Designing a nanobody against an Mth938-like protein

The target was an Mth938-like domain-containing protein from Legionellaceae, possibly one domain of a longer chain. Its site combined a strand with neighbouring helices and loops, and the binder was a 116-residue nanobody. Every structure and binding outcome here was computed rather than measured.

Target sequence: MEIQLESTEPHTIRSYSDQSVLVSDKTLYHSCIISRQSIQTTWPIHTIEELTVDHLAALLQDKPDVIILGHTGKPTLLPHIASELSKQKIGIECMPLGAACRTFNVLLSEHRAVVLGIILAG

Starting nanobody: QVQLQESGGGLVQAGGSLRLSCVASGRVSSNMSYVWFRQAPGKERKFVAAIFLSGTAYAESVKGRFTISRDNAKNTVHLQMNSLKPEDTAVYYCHSIDYDTDEDYWGKGTQVTVSS

Co-folded model of the target and the binder:
Amino acid sequence: MEIQLESTEPHTIRSYSDQSVLVSDKTLYHSCIISRQSIQTTWPIHTIEELTVDHLAALLQDKPDVIILGHTGKPTLLPHIASELSKQKIGIECMPLGAACRTFNVLLSEHRAVVLGIILAG
Amino acid sequence: QVQLQESGGGLVQAGGSLRLSCVASGRVSSNMSYVWFRQAPGKERKFVAAIFLSGTAYAESVKGRFTISRDNAKNTVHLQMNSLKPEDTAVYYCHSIDYDTDEDYWGKGTQVTVSS
């Protein structure tokens, strides 16, 4: 039994690899931020460990209720980031890149205010 | 490997309640999320509710009526379903993702039937 999420949303993640994601008929090779409203292709981080409070502005641009971070590194907690976002009633969840893409597609199809941050080493 | 077993389905009148359980066994880790999906006859599988490490999410059609919760000590996730409608009739599937391995697991499903 396979999870396949069919969606008509234009920003649905169509495919992914450890080096790229396919969204809106474009293959992106660098870290990016995706929401229902936008695709930001110039997010200058390469590992989840680089993410600091100062990087939050790009993630918050489209006013999410929840931020999903997908990365290819080791499982990582972001206690300082999570604490800062909790003050604004915003959840953040870090997971493997594939899991993040699949979770984002599900939440996007249910019209949730969700933002996907994709972190690629490239 | 992780095995997921759903229970708690059955026949209930509209307006009634059911509580579904999903028990995870095997090499269960603390770094897992769980999602309930449902599939009505002849329809595609649809999201119902998710429980992440940091929060929950619900489909709009069930928000306010269904509550997802987890008991990590028992490796069990529950779906409390209140104010049931005939449209809630489906096979309900438990799904989990292990963030450590990026592996997906599925239960076999439990039937929920809501009569008018």

Numbering runs sequentially along each chain and follows no antibody scheme. At the outset, the binder's CDR2 lay against the target strand at Ile92 and Glu93, CDR3 reached Met95, Pro96, Ala99 and Arg102, and framework Phe47 rested on the helix bearing Val106, Leu107 and Glu110. All mutations were in the binder, and each mutant was built on and compared with the reference, the best design up to that point.

Following mutation of tyrosine 99 to phenylalanine and aspartate 104 to asparagine, the complex showed greatly impaired predicted binding. Tyr99 had hydrogen-bonded to target Glu93, and Asp104 had formed a salt bridge with target Arg102. The mutations removed a hydroxyl and a charge together, and with no reliable pose to inspect, I could blame neither alone.

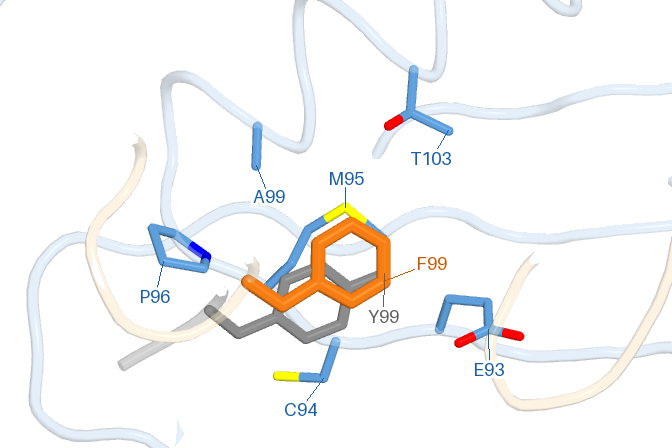
Tyrosine 99 to phenylalanine near target Glu93, Met95 and Pro96, with the old side chain gray, the new one orange and target residues blue. Dashes in these pictures mark polar contacts in a single prediction; the description keeps to bonds found in a majority of the models.

The aspartate 102 to tryptophan mutant looked like a large step backward in the prediction. Asp102 had rested on target Pro96 and paired with Arg102. A bulky, neutral indole probably suited that spot poorly, and the binder could no longer be placed with confidence.

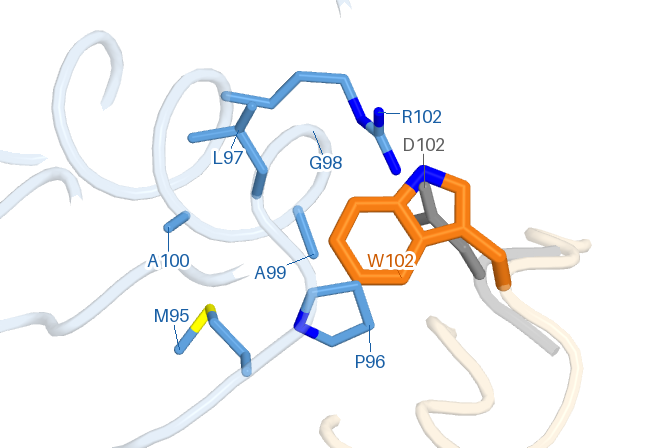
Aspartate 102 to tryptophan, overlaid on the earlier pose, near target Pro96, Gly98, Ala99 and Arg102.

The outcome of alanine 57 to isoleucine was a large predicted gain in binding. Alanine had only grazed target Leu107 and Arg112, whereas isoleucine packed against Val66 and Leu107, apparently filling a hydrophobic gap. Binder Phe52 exchanged target Leu107 for Ile68, and the backbone of binder Tyr58 gained a hydrogen bond to Arg112. This mutant became the reference.

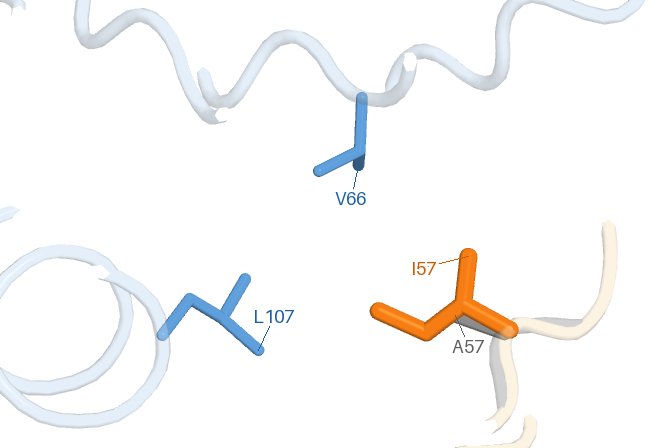
Alanine 57 to isoleucine beside target Val66 and Leu107, with the old binder overlaid on the new pose.

In the mutant combining leucine 53 to lysine, tyrosine 99 to glutamine and aspartate 102 to asparagine, predicted recognition was far poorer than in the reference. Leu53 had touched target Leu77, Tyr99 had covered Met95 and Pro96, and Asp102 had paired with Arg102. No dependable pose remained, perhaps because hydrophobic contact and a charge were surrendered at once.

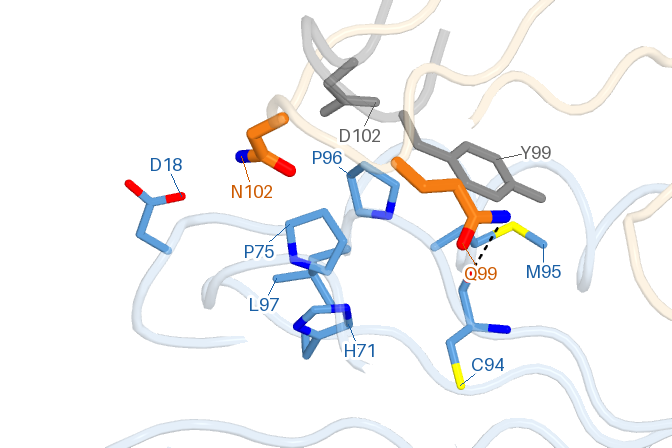
Aspartate 102 to asparagine and tyrosine 99 to glutamine near target Pro75, Met95, Pro96 and Leu97.

Next came leucine 53 to phenylalanine with tyrosine 99 to arginine, predicted to bind much more loosely. Arginine put a charge where a ring had covered target Met95 and Pro96, while phenylalanine added bulk near Leu77. Either might explain why the binder found no convincing position.

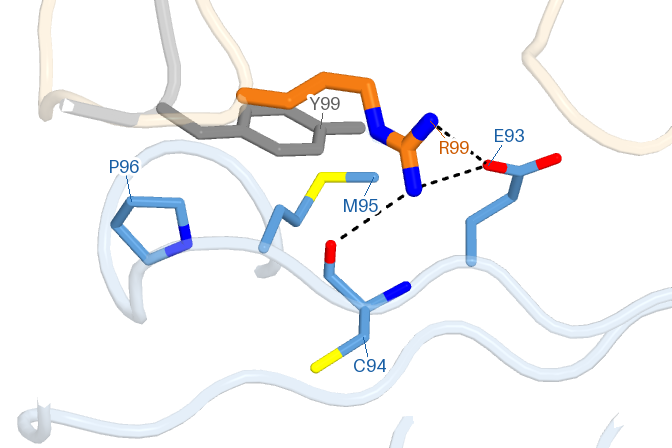
Tyrosine 99 to arginine beside target Glu93, Cys94, Met95 and Pro96.

Following asparagine 31 to leucine, serine 54 to tyrosine and aspartate 104 to tyrosine, the complex showed improved predicted binding. Leu31 settled onto target Pro75, which asparagine had scarcely reached. Tyr54 gave up serine's side-chain bonding at the target strand but kept the backbone bond to Glu93, spread over Leu78, Pro79 and Ala82, and hydrogen-bonded to the Leu78 backbone. Tyr104 lay against target Arg102 in place of the salt bridge. Binder Gly55 gained a backbone bond to Glu93, while Tyr99 lost contact with that residue. The added packing plausibly outweighed the lost polar contacts, though I could not divide the credit. All three mutations entered the reference.

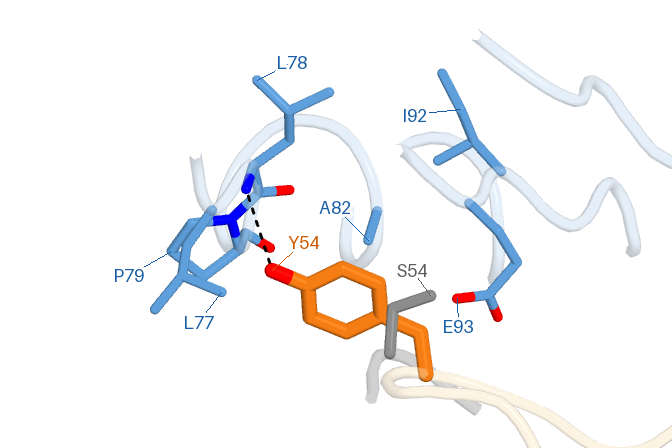
Serine 54 to tyrosine among target Leu78, Pro79, Ala82, Ile92 and Glu93.

The mutant with phenylalanine 52 to glutamine, isoleucine 97 to valine and aspartate 102 to asparagine looked like a major setback in the model. Phe52 had covered target Glu93, Met95 and Thr103, Ile97 had touched Ala99, and Asp102 had rested on Pro96. Losing the central ring was one plausible cause, but the pose was too uncertain to say.

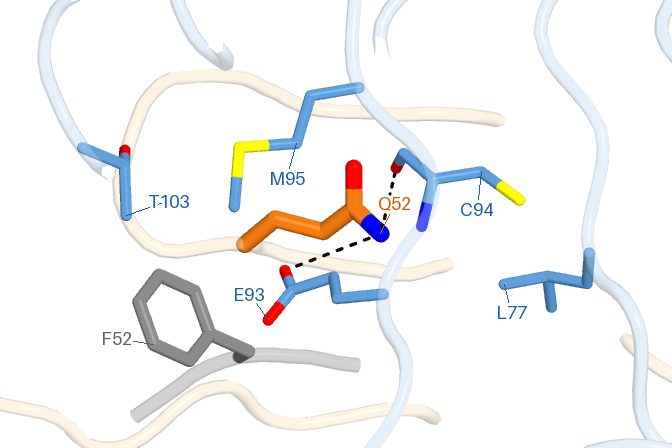
Phenylalanine 52 to glutamine near target Glu93, Met95 and Thr103.

The outcome of aspartate 102 to glycine was a large loss of predicted binding. Glycine only brushed target Pro96 and Arg102. Binder Tyr99 recovered its bond to Glu93, but Leu31, Phe52 and Ile97 lost their packing on target Pro75, Met95 and Ala99, respectively. This suggested that the aspartate helped seat the binder beyond its own contacts.

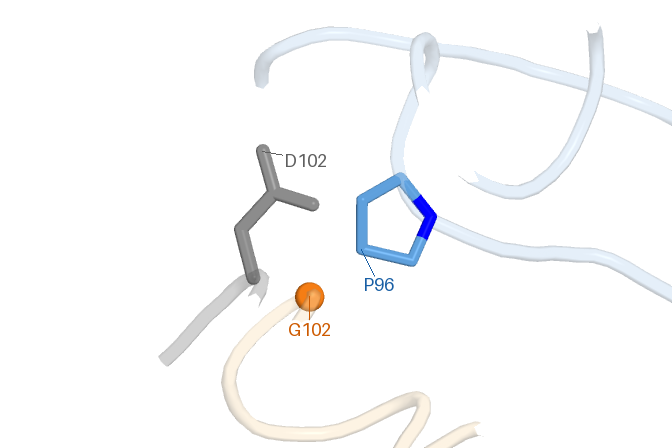
Aspartate 102 to glycine beside target Pro96.

With leucine 53 to lysine and tyrosine 54 to glycine, predicted recognition fell far below the reference. Both positions had made backbone hydrogen bonds to target Glu93, and the tyrosine had covered Leu78, Pro79 and Ala82. Removing that ring and making the loop more flexible may have cost the binder its defined pose, although the lysine could have contributed.

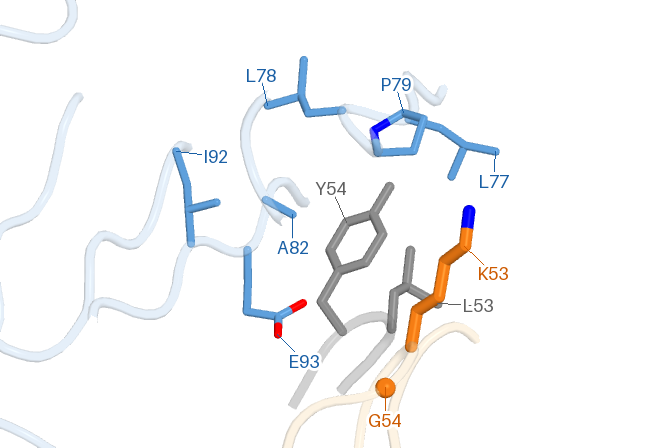
Tyrosine 54 to glycine and leucine 53 to lysine, overlaid on the earlier pose, near target Leu77, Leu78, Pro79 and Glu93.

Then came leucine 31 to tyrosine, glycine 55 to tryptophan and isoleucine 57 to aspartate, together predicted to bind more loosely. Tyr31 touched target Leu77 instead of Pro75. Trp55 reached Val66, Ile68 and Gly91 and hydrogen-bonded to Glu93, but glycine's backbone bond was gone. Asp57 left Val66 and Leu107 for a salt bridge with Arg112. The new contacts apparently did not repay the old ones, and the reference stood.

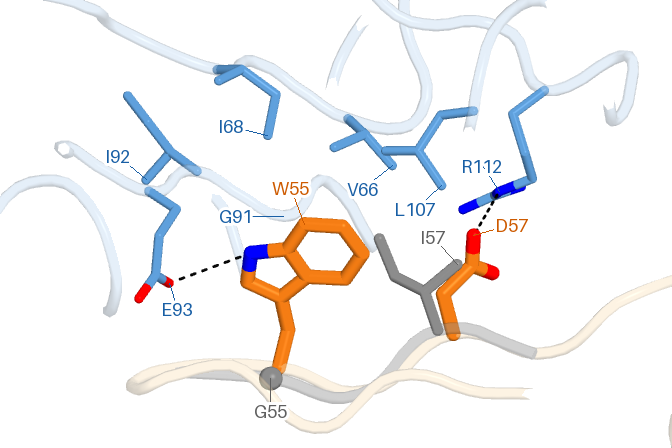
Glycine 55 to tryptophan and isoleucine 57 to aspartate near target Val66, Ile68, Glu93, Leu107 and Arg112.

Following tyrosine 99 to leucine, the complex showed essentially unchanged predicted binding. Leucine covered target Met95 and Pro96 as tyrosine had, with some reshuffling of neighbouring CDR3 contacts. In this background, hydrophobic contact seemed sufficient, without a ring or hydroxyl. The reference kept its tyrosine.

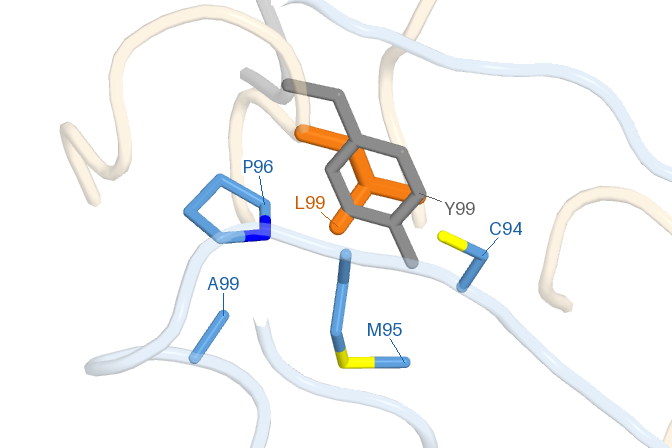
Tyrosine 99 to leucine beside target Met95, Pro96 and Ala99.

The phenylalanine 52 to isoleucine mutant looked much worse in the prediction, with no trustworthy pose. Since this was the only change, hydrophobicity alone seemed insufficient here. The flat ring probably spanned target Glu93, Met95 and Thr103 in a way that a shorter, branched side chain could not.

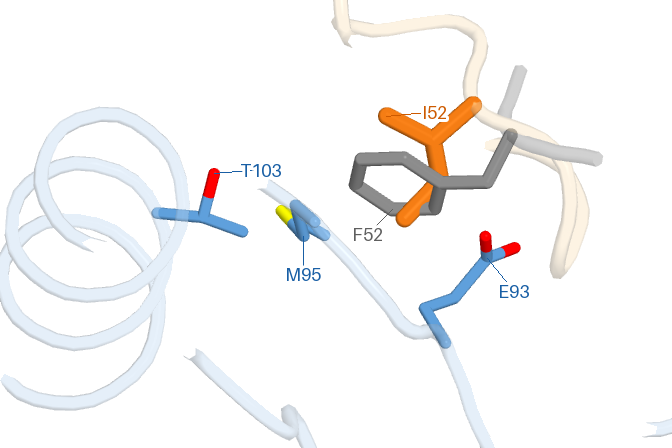
Phenylalanine 52 to isoleucine near target Glu93, Met95 and Thr103.

The outcome of tyrosine 58 to phenylalanine with isoleucine 97 to glutamine was a predicted gain in binding. Position 58 simply kept its backbone bond to target Arg112. Gln97 retained the contact with Ala99 and added hydrogen bonds to Arg102 and Thr103, while binder Asp102 gained bonds to the backbone of target Gly98 and Ala99. This polar network seemed the likelier explanation, but neither mutation was tested alone. Both were carried into the reference.

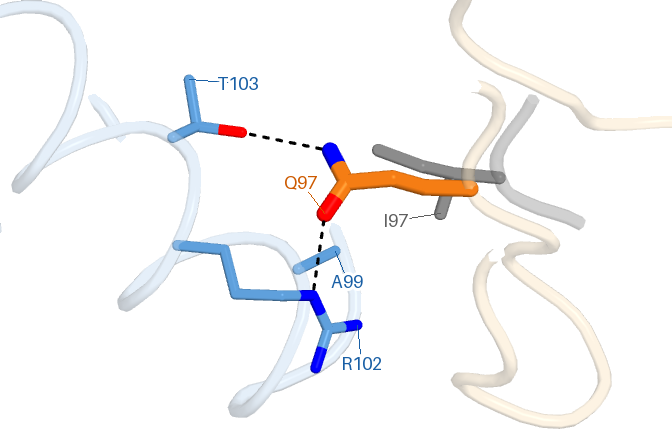
Isoleucine 97 to glutamine beside target Ala99, Arg102 and Thr103.

In the mutant with aspartate 102 to glutamate and tyrosine 104 to asparagine, predicted recognition was far poorer, and the placement doubtful. Glutamate kept the charge, but its extra length may have spoiled aspartate's fit to target Gly98, Ala99 and Arg102. The simultaneous removal of the tyrosine ring from Arg102 left the cause unresolved.

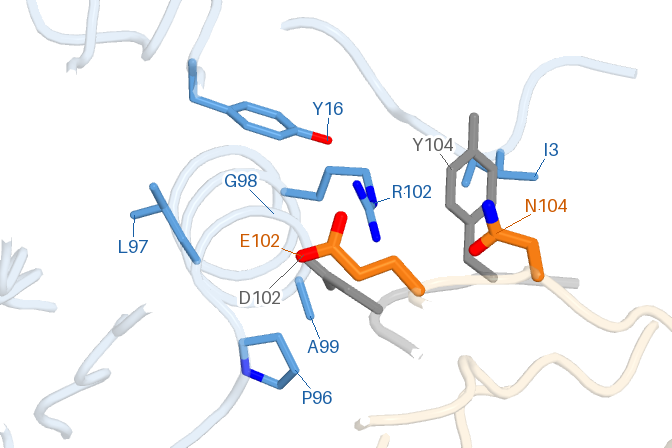
Aspartate 102 to glutamate and tyrosine 104 to asparagine near target Pro96, Gly98, Ala99 and Arg102.

Glycine 55 to serine gave a looser predicted complex than the reference. Serine kept the backbone bond to target Glu93 and added another through its side chain, so local contacts did not explain the loss. Farther away, binder Asp102 left target Pro96 and Gly98 and bonded to Tyr16, hinting that the change had shifted how CDR3 sat.

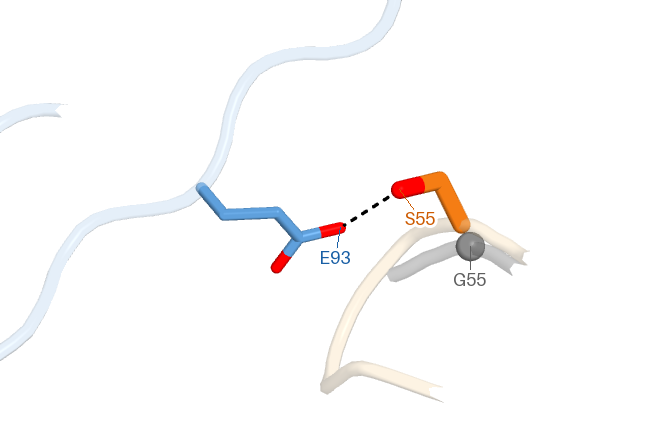
Glycine 55 to serine beside target Glu93.

Following mutation of tyrosine 54, aspartate 102 and tyrosine 104 all to glycine, the complex showed severely impaired predicted binding. The side chains that had engaged target Leu78 to Ala82, Pro96 to Ala99, and Arg102 were gone. With both CDR2 and CDR3 stripped, the lack of a settled pose was unsurprising.

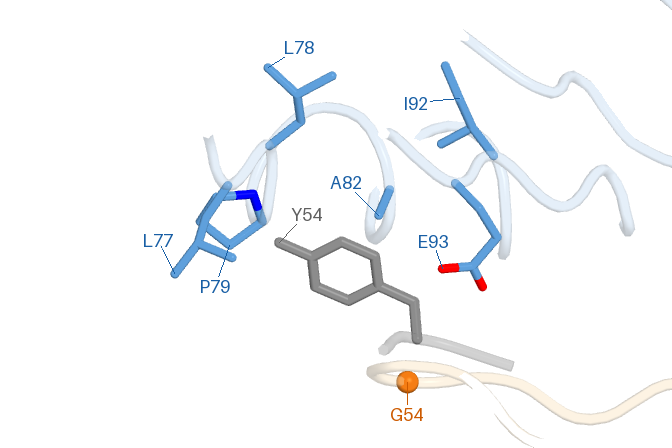
Tyrosine 54 to glycine, overlaid on the earlier pose, near target Leu78, Pro79, Ala82 and Glu93.

The best design overall carried Leu31, Tyr54, Ile57, Phe58, Gln97 and Tyr104 in place of the starting residues. Its interface was modelled with confidence, and it was predicted to bind far better than the starting nanobody.

Final nanobody: QVQLQESGGGLVQAGGSLRLSCVASGRVSSLMSYVWFRQAPGKERKFVAAIFLYGTIFAESVKGRFTISRDNAKNTVHLQMNSLKPEDTAVYYCHSQDYDTDEYYWGKGTQVTVSS

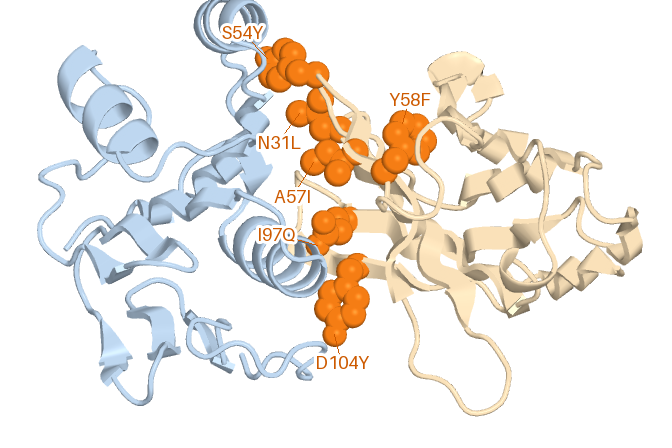
The whole final complex, with the target pale blue, the binder pale orange and side chains that differ from the start as orange spheres.

For this target, the predictions favored a CDR2 with backbone bonds from positions 53 to 55 to target Glu93, flanked by well-fitted packing. That meant phenylalanine at binder position 52 over target Met95 and Thr103, glycine at 55, and isoleucine at 57 against Val66 and Leu107. In CDR3 they favored aspartate at 102, facing the target's Gly98 and Ala99 backbone and Arg102, and either tyrosine or leucine at 99 over Met95 and Pro96. Leu31 on target Pro75, Tyr54 on Leu78 to Ala82, Gln97 bonding to Arg102 and Thr103, and Tyr104 on Arg102 were favored too, though only as parts of combined changes.

The predictions argued most clearly against replacing binder Phe52, Gly55 or Asp102, since every mutant that did so fared worse. More tentatively, they disfavored polar or charged side chains at 57 and 99 and the removal of the rings at 54 and 104. An extra hydrogen bond or salt bridge was no guarantee of better predicted binding when existing packing was lost along the way.